# Point mutants of a minibinder against an Actinomycetes carrier domain-containing protein

The target was a carrier domain-containing protein from Actinomycetes, possibly a single domain of it.

Target sequence: MEANELKSVESTVLEAWCGALGLDVVAPDVPFAALGGDSMRAVRVLSRLWRELGVELPVHTLGNDTTAAELATAVRAHMSGPTA

Starting binder sequence: PSEIERLEKRFYEALEILIKNGDPALPSKILMLQMSIFLNIEELSEKEFEKEMKEFEKAFKKHESKLSKESRKAIKEIIKVLRKLFKLKKKAQ

Nothing here was measured; every structure and every outcome is a prediction.

## 1. L15K

Scored L15K. Predicted verdict: a large loss. In the starting design, the first incumbent, L15 on binder helix 1 rested against target M40. The mutant could not be placed reliably, but a charged amine was probably a poor partner for that nonpolar methionine.

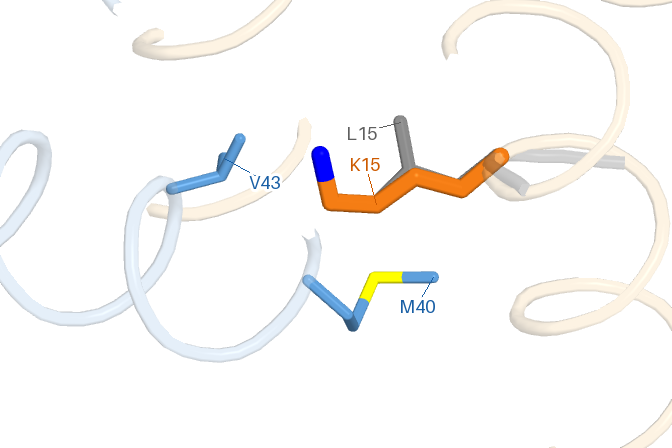
L15K laid onto the earlier design's pose, with the old side chain in gray, the new one in orange and target M40 and V43 in blue. Here and below, any dashes link polar atoms that lie close in one sampled model; only those that persist from model to model count as bonds in the text.

## 2. S28R

Quick pass on S28R: it seemed to hurt predicted binding badly. S28, on binder helix 2, had made a hydrogen bond to the backbone of target V59. No dependable pose emerged for the mutant. Arginine may have been too large to fit where the short serine had reached the backbone.

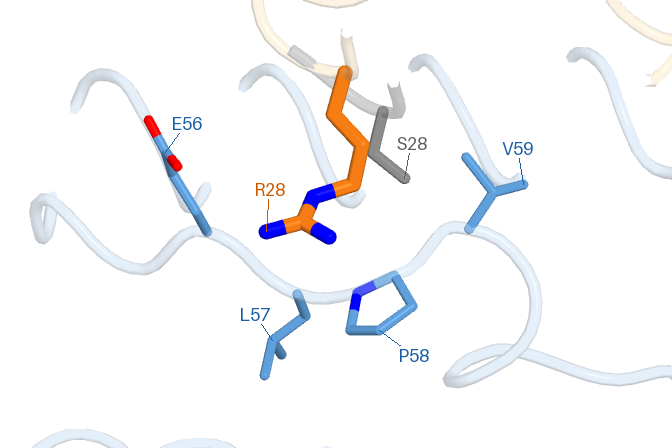
S28R with target E56, L57, P58 and V59.

## 3. L15Y

By the model's reckoning, the L15Y mutant was a weaker binder than the incumbent. Its placement was uncertain, leaving it unclear whether tyrosine kept the leucine's contact with target M40. A rigid ring with a polar tip may have matched that spot less well than a compact aliphatic chain.

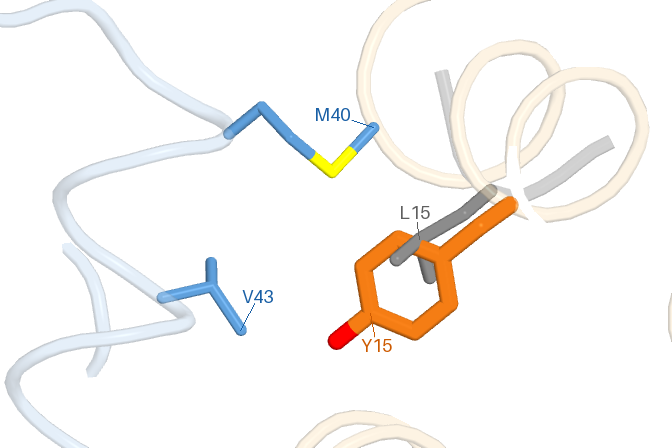
L15Y with target M40 and V43.

## 4. M32Q

Tried M32Q; binding to the target dropped sharply, per the model. M32, on binder helix 2, had lain against target L46, S47 and W50. The mutant gave no trustworthy complex. Glutamine is about as long as methionine, which suggested that its polar amide was the problem on this largely hydrophobic patch.

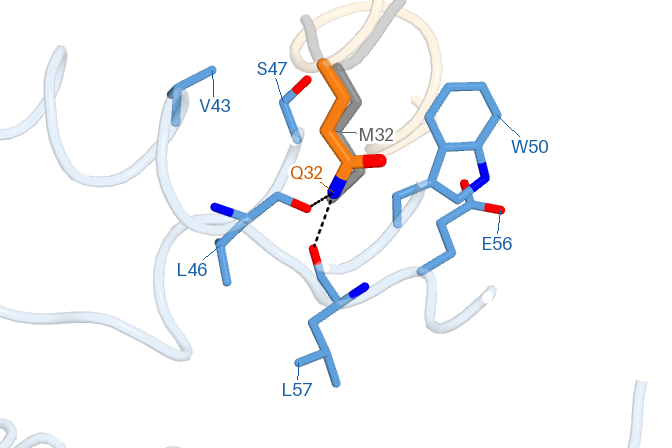
M32Q with target V43, L46, S47, W50, E56 and L57.

## 5. S28I

Scored S28I. Predicted verdict: a loss. Isoleucine has no hydroxyl to take over serine's hydrogen bond to the target V59 backbone, and its branch near the main chain may have crowded the site. Both remained inferences, since the mutant's pose was unresolved.

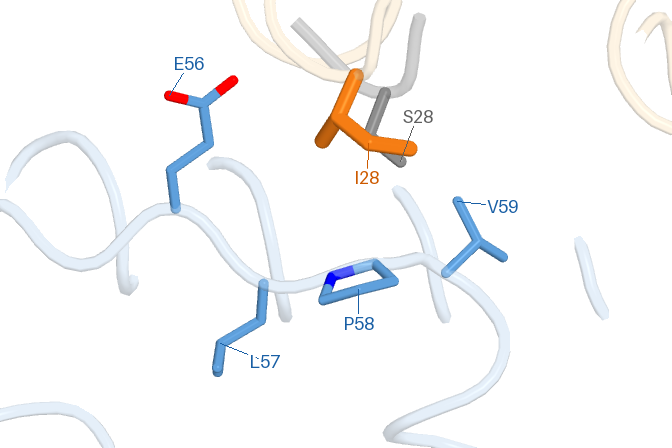
S28I beside target E56 through V59.

## 6. L31V

Quick pass on L31V: it appeared to weaken modelled binding. L31, on binder helix 2, had only grazed target V43 and V59, and the mutant had no reliable pose. Such light contacts did not explain the loss, though valine's lower preference for helices may have contributed.

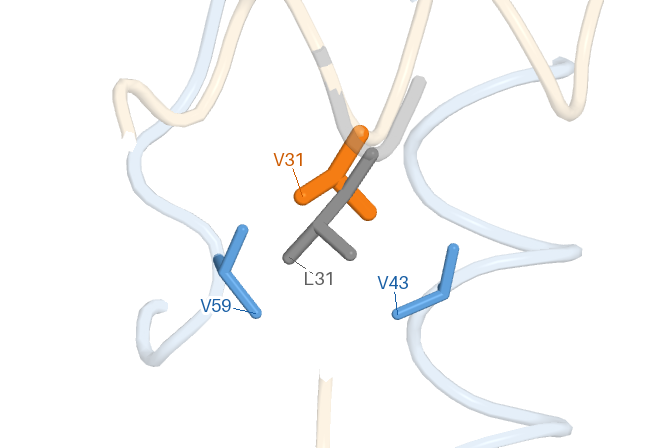
L31V with target V43 and V59.

## 7. L31R

By the model's reckoning, the L31R mutant bound far more weakly than the incumbent. Its position on the target was unsettled. Although the leucine had made little contact, it lay near target V43 and V59, and a long, charged side chain was plausibly costly in those nonpolar surroundings.

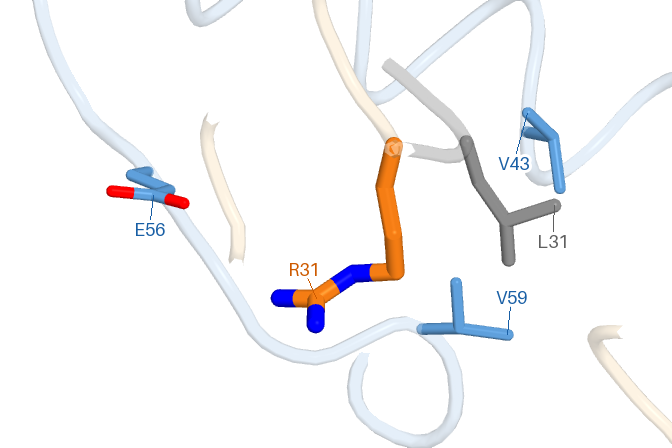
L31R with target V43, E56 and V59.

## 8. M32E

Tried M32E; computed binding fell steeply. No credible arrangement replaced methionine's packing against target L46, S47 and W50. As with glutamine, a polar group probably suited the patch poorly, and the negative charge may also have been repelled by nearby target E56.

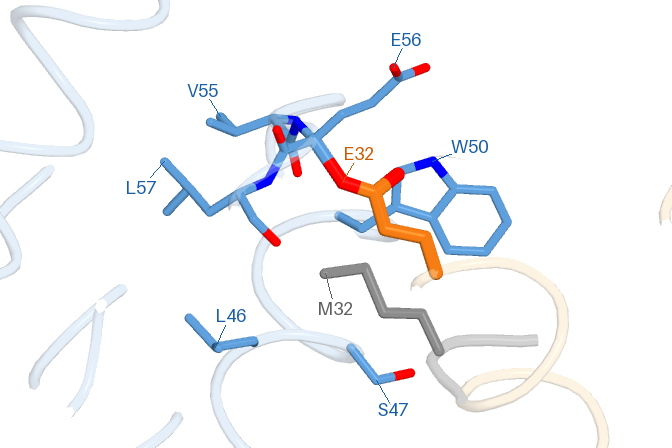
M32E with target L46, S47, W50, V55, E56 and L57.

## 9. M35Y

Scored M35Y. Predicted verdict: a heavy loss. M35, on binder helix 2, had nestled among M40, V43, R44 and S47 along one face of a target helix. The mutant's pose was not dependable. Methionine can bend to follow such a surface, whereas a flat ring probably could not.

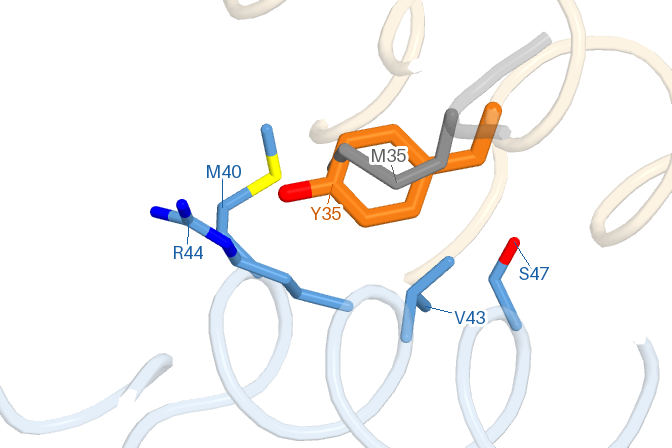
M35Y with target M40, V43, R44 and S47.

## 10. S36E

Quick pass on S36E: it seemed to hurt predicted binding. S36, on binder helix 2, had just brushed target S47 and R51. Glutamate could in principle have paired with that arginine, but no convincing complex was obtained, and the serine's sparse contacts left the loss unexplained.

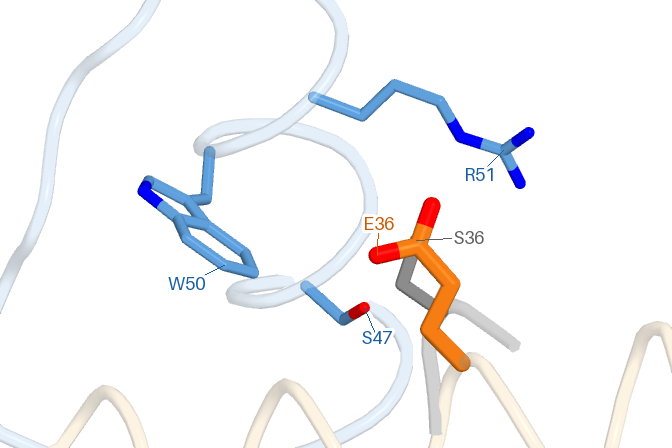
S36E with target S47, W50 and R51.

## 11. M35W

By the model's reckoning, M35W made a much weaker binder than the incumbent. The mutant could not be positioned with confidence. The bulky indole probably exceeded the room that methionine had occupied between target M40, V43, R44 and S47.

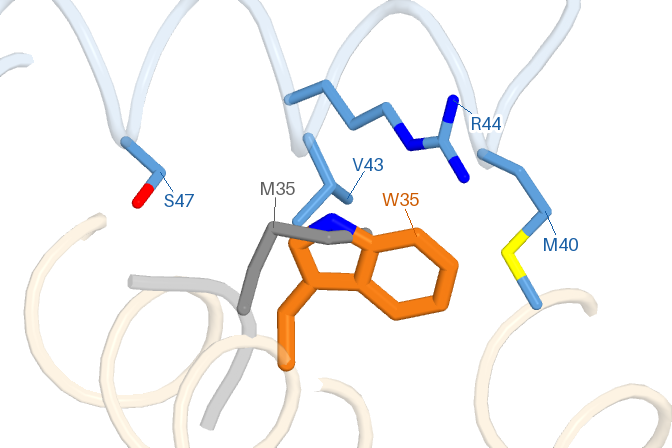
M35W with target M40, V43, R44 and S47.

## 12. M35H

Tried M35H; binding dropped a long way, per the model. Again there was no reliable pose to inspect. Histidine is smaller than tyrosine or tryptophan, but its rigid, polar ring was probably a poor substitute for methionine against target M40 and V43.

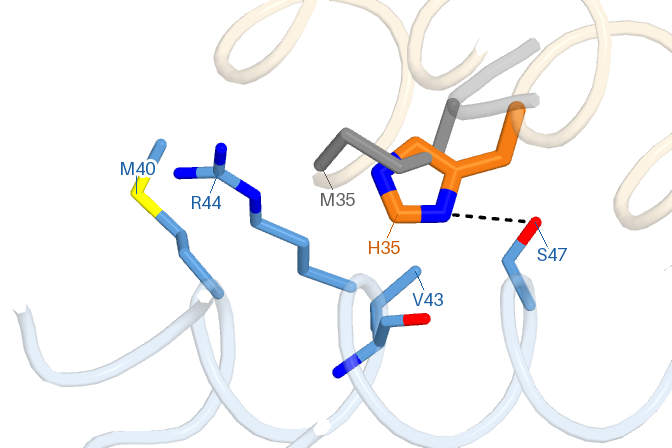
M35H with target M40, V43, R44 and S47.

## 13. M35N

Scored M35N. Predicted verdict: a large loss. The mutant's contacts were uncertain, but asparagine is small, so excess bulk could not account for every loss at binder position 35. Together, the replacements suggested that the surface around target V43 favored a side chain both flexible and nonpolar.

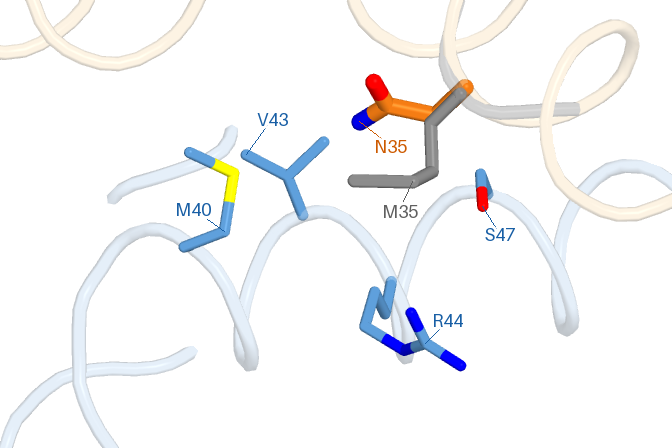
M35N laid onto the earlier design's pose, with target M40, V43, R44 and S47.

## 14. M32Y

Quick pass on M32Y: it seemed to help predicted binding greatly, and the mutant replaced the starting design as incumbent. Tyrosine kept methionine's contacts with target L46, S47 and W50 and extended to E56 and V59. It formed a hydrogen bond to the backbone of target L57, while its own backbone bonded to target S47. Elsewhere, binder N40 gained a hydrogen bond to target R51.

The likely advantage over glutamine and glutamate was that the ring covered the hydrophobic patch while carrying a hydroxyl out to the target's loop. Loops often leave backbone groups free to take such a partner.

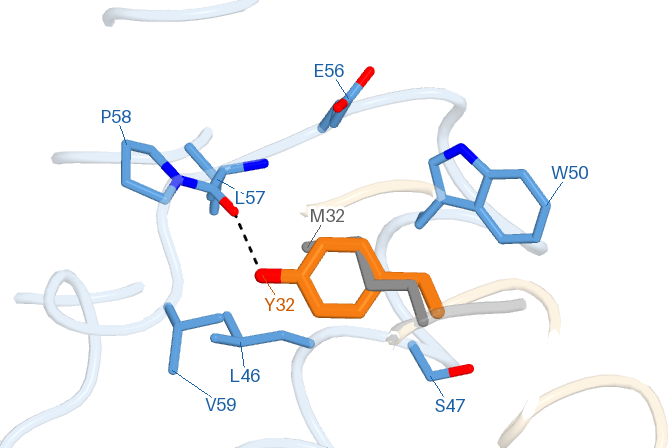
M32Y with target L46, S47, W50 and E56 through V59.

## 15. S36W

By the model's reckoning, the S36W mutant was about as good a binder as the incumbent, and it was not kept. In the incumbent, the S36 backbone made a hydrogen bond to target S47; tryptophan instead leaned on target R51. Binder E52 gained a salt bridge to that arginine, while binder N40 lost its hydrogen bond to it. The binder's S28 backbone also bonded to target E56, and binder Y32 packed against target L57. The gains and losses apparently cancelled.

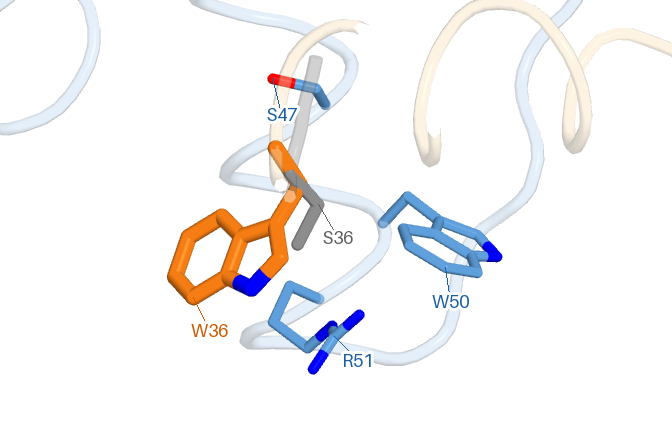
S36W with target S47, W50 and R51.

## 16. L39D

Tried L39D; binding to the target rose, per the model, and the mutation joined M32Y in the new incumbent. L39, on binder helix 2, had packed against target R44. Aspartate preserved that contact and added a salt bridge, a plausible source of the gain because it complemented the arginine's charge.

Binder Y12 also came to pack against target R44. Target R51 changed partners, losing its hydrogen bond to binder N40 but gaining one to binder S36 and a salt bridge with binder E52.

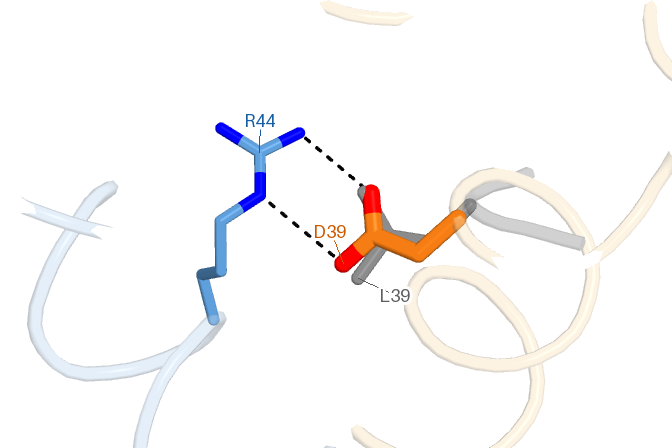
L39D with target R44.

## 17. L15F

Scored L15F. Predicted verdict: a severe loss, leaving the incumbent unchanged. The leucine that met target M40 gave way to another hydrophobic residue, yet no well-defined pose resulted. Read alongside lysine and tyrosine, this suggested that binder position 15 depended on leucine's shape as well as its nonpolar character.

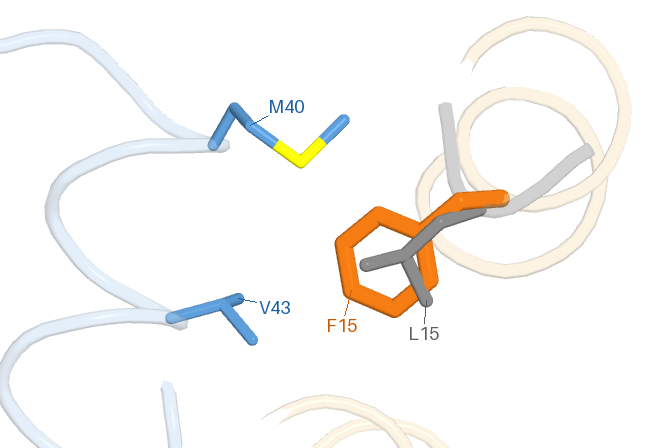
L15F laid onto the earlier design's pose, with target M40 and V43.

## 18. L33M

Quick pass on L33M: it appeared to help modelled binding, and it was carried forward with M32Y and L39D. Both leucine and methionine at this helix 2 position packed against target W50. Nearby, binder K29 regained packing against target E56, and binder Y32 added a hydrogen bond to the target V59 backbone. The unbranched, sulfur-containing chain may have fitted the indole better and let its neighbors settle, though its own contacts did not show why.

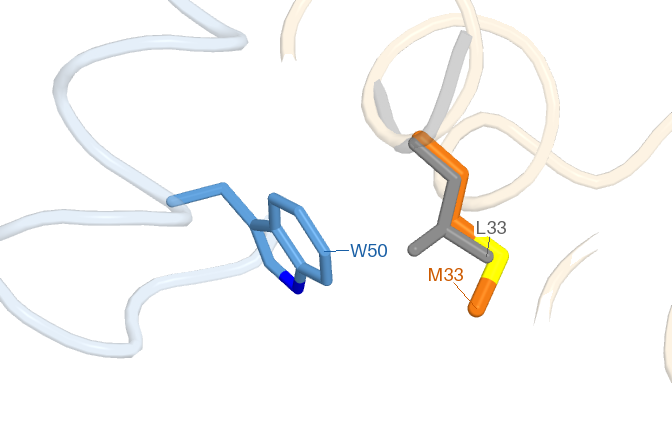
L33M with target W50.

## 19. S28Q

By the model's reckoning, the S28Q mutant bound about as well as the incumbent, so serine stayed. By now binder S28 only skimmed target E56 through V59, without its original hydrogen bond. Glutamine packed against target P58 and V59 to no evident benefit. Being neutral and unbranched near the backbone may have made it easier to accommodate than arginine or isoleucine, but those had been tried in the starting design, so the comparison was indirect.

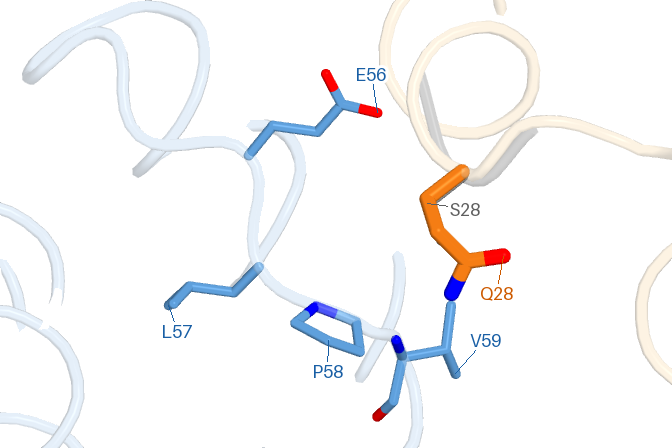
S28Q with target E56, L57, P58 and V59.

## Final design

The best design carried M32Y, L33M and L39D. It had a confidently modelled interface and was predicted to be far better than the start.

Final binder sequence: PSEIERLEKRFYEALEILIKNGDPALPSKILYMQMSIFDNIEELSEKEFEKEMKEFEKAFKKHESKLSKESRKAIKEIIKVLRKLFKLKKKAQ

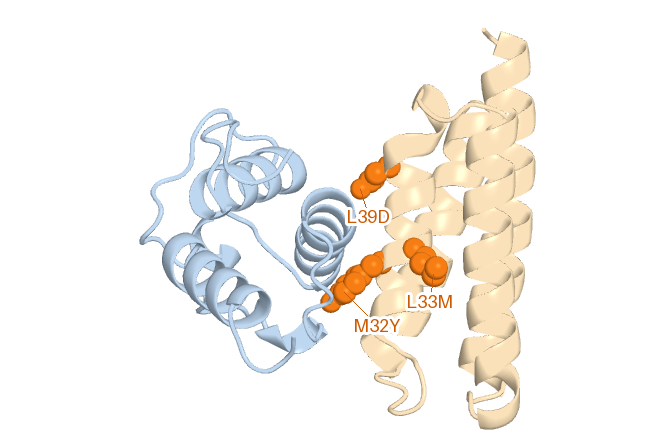
The whole final complex, with the target in pale blue, the binder in pale orange and the side chains that differ from the start as orange spheres.

## What the predictions favored for this target

Binder helix 2 carried most of the interface. The predictions favored tyrosine at position 32, with its ring on target L46 and W50 and hydrogen bonds to the target backbone at L57 and V59. They preferred flexible, nonpolar methionine both at position 33, against target W50, and at position 35, among target M40, V43, R44 and S47. At binder position 39, acidic aspartate suited target R44 better than leucine did.

On binder helix 1, leucine was the preferred residue at position 15, facing target M40. Binder Y12, E16 and I19 also met that methionine, while on helix 2 K29 reached target W50 and E56 and N40 reached target R51; none of these five was varied.

The predictions argued against lysine or aromatic rings at binder position 15, valine or arginine at 31, glutamine or glutamate at 32, and rings or a short amide at 35. Serine sufficed at 28 and 36. Arginine or isoleucine at 28 and glutamate at 36 were unfavorable, while glutamine at 28 and tryptophan at 36 made new contacts without improving predicted binding.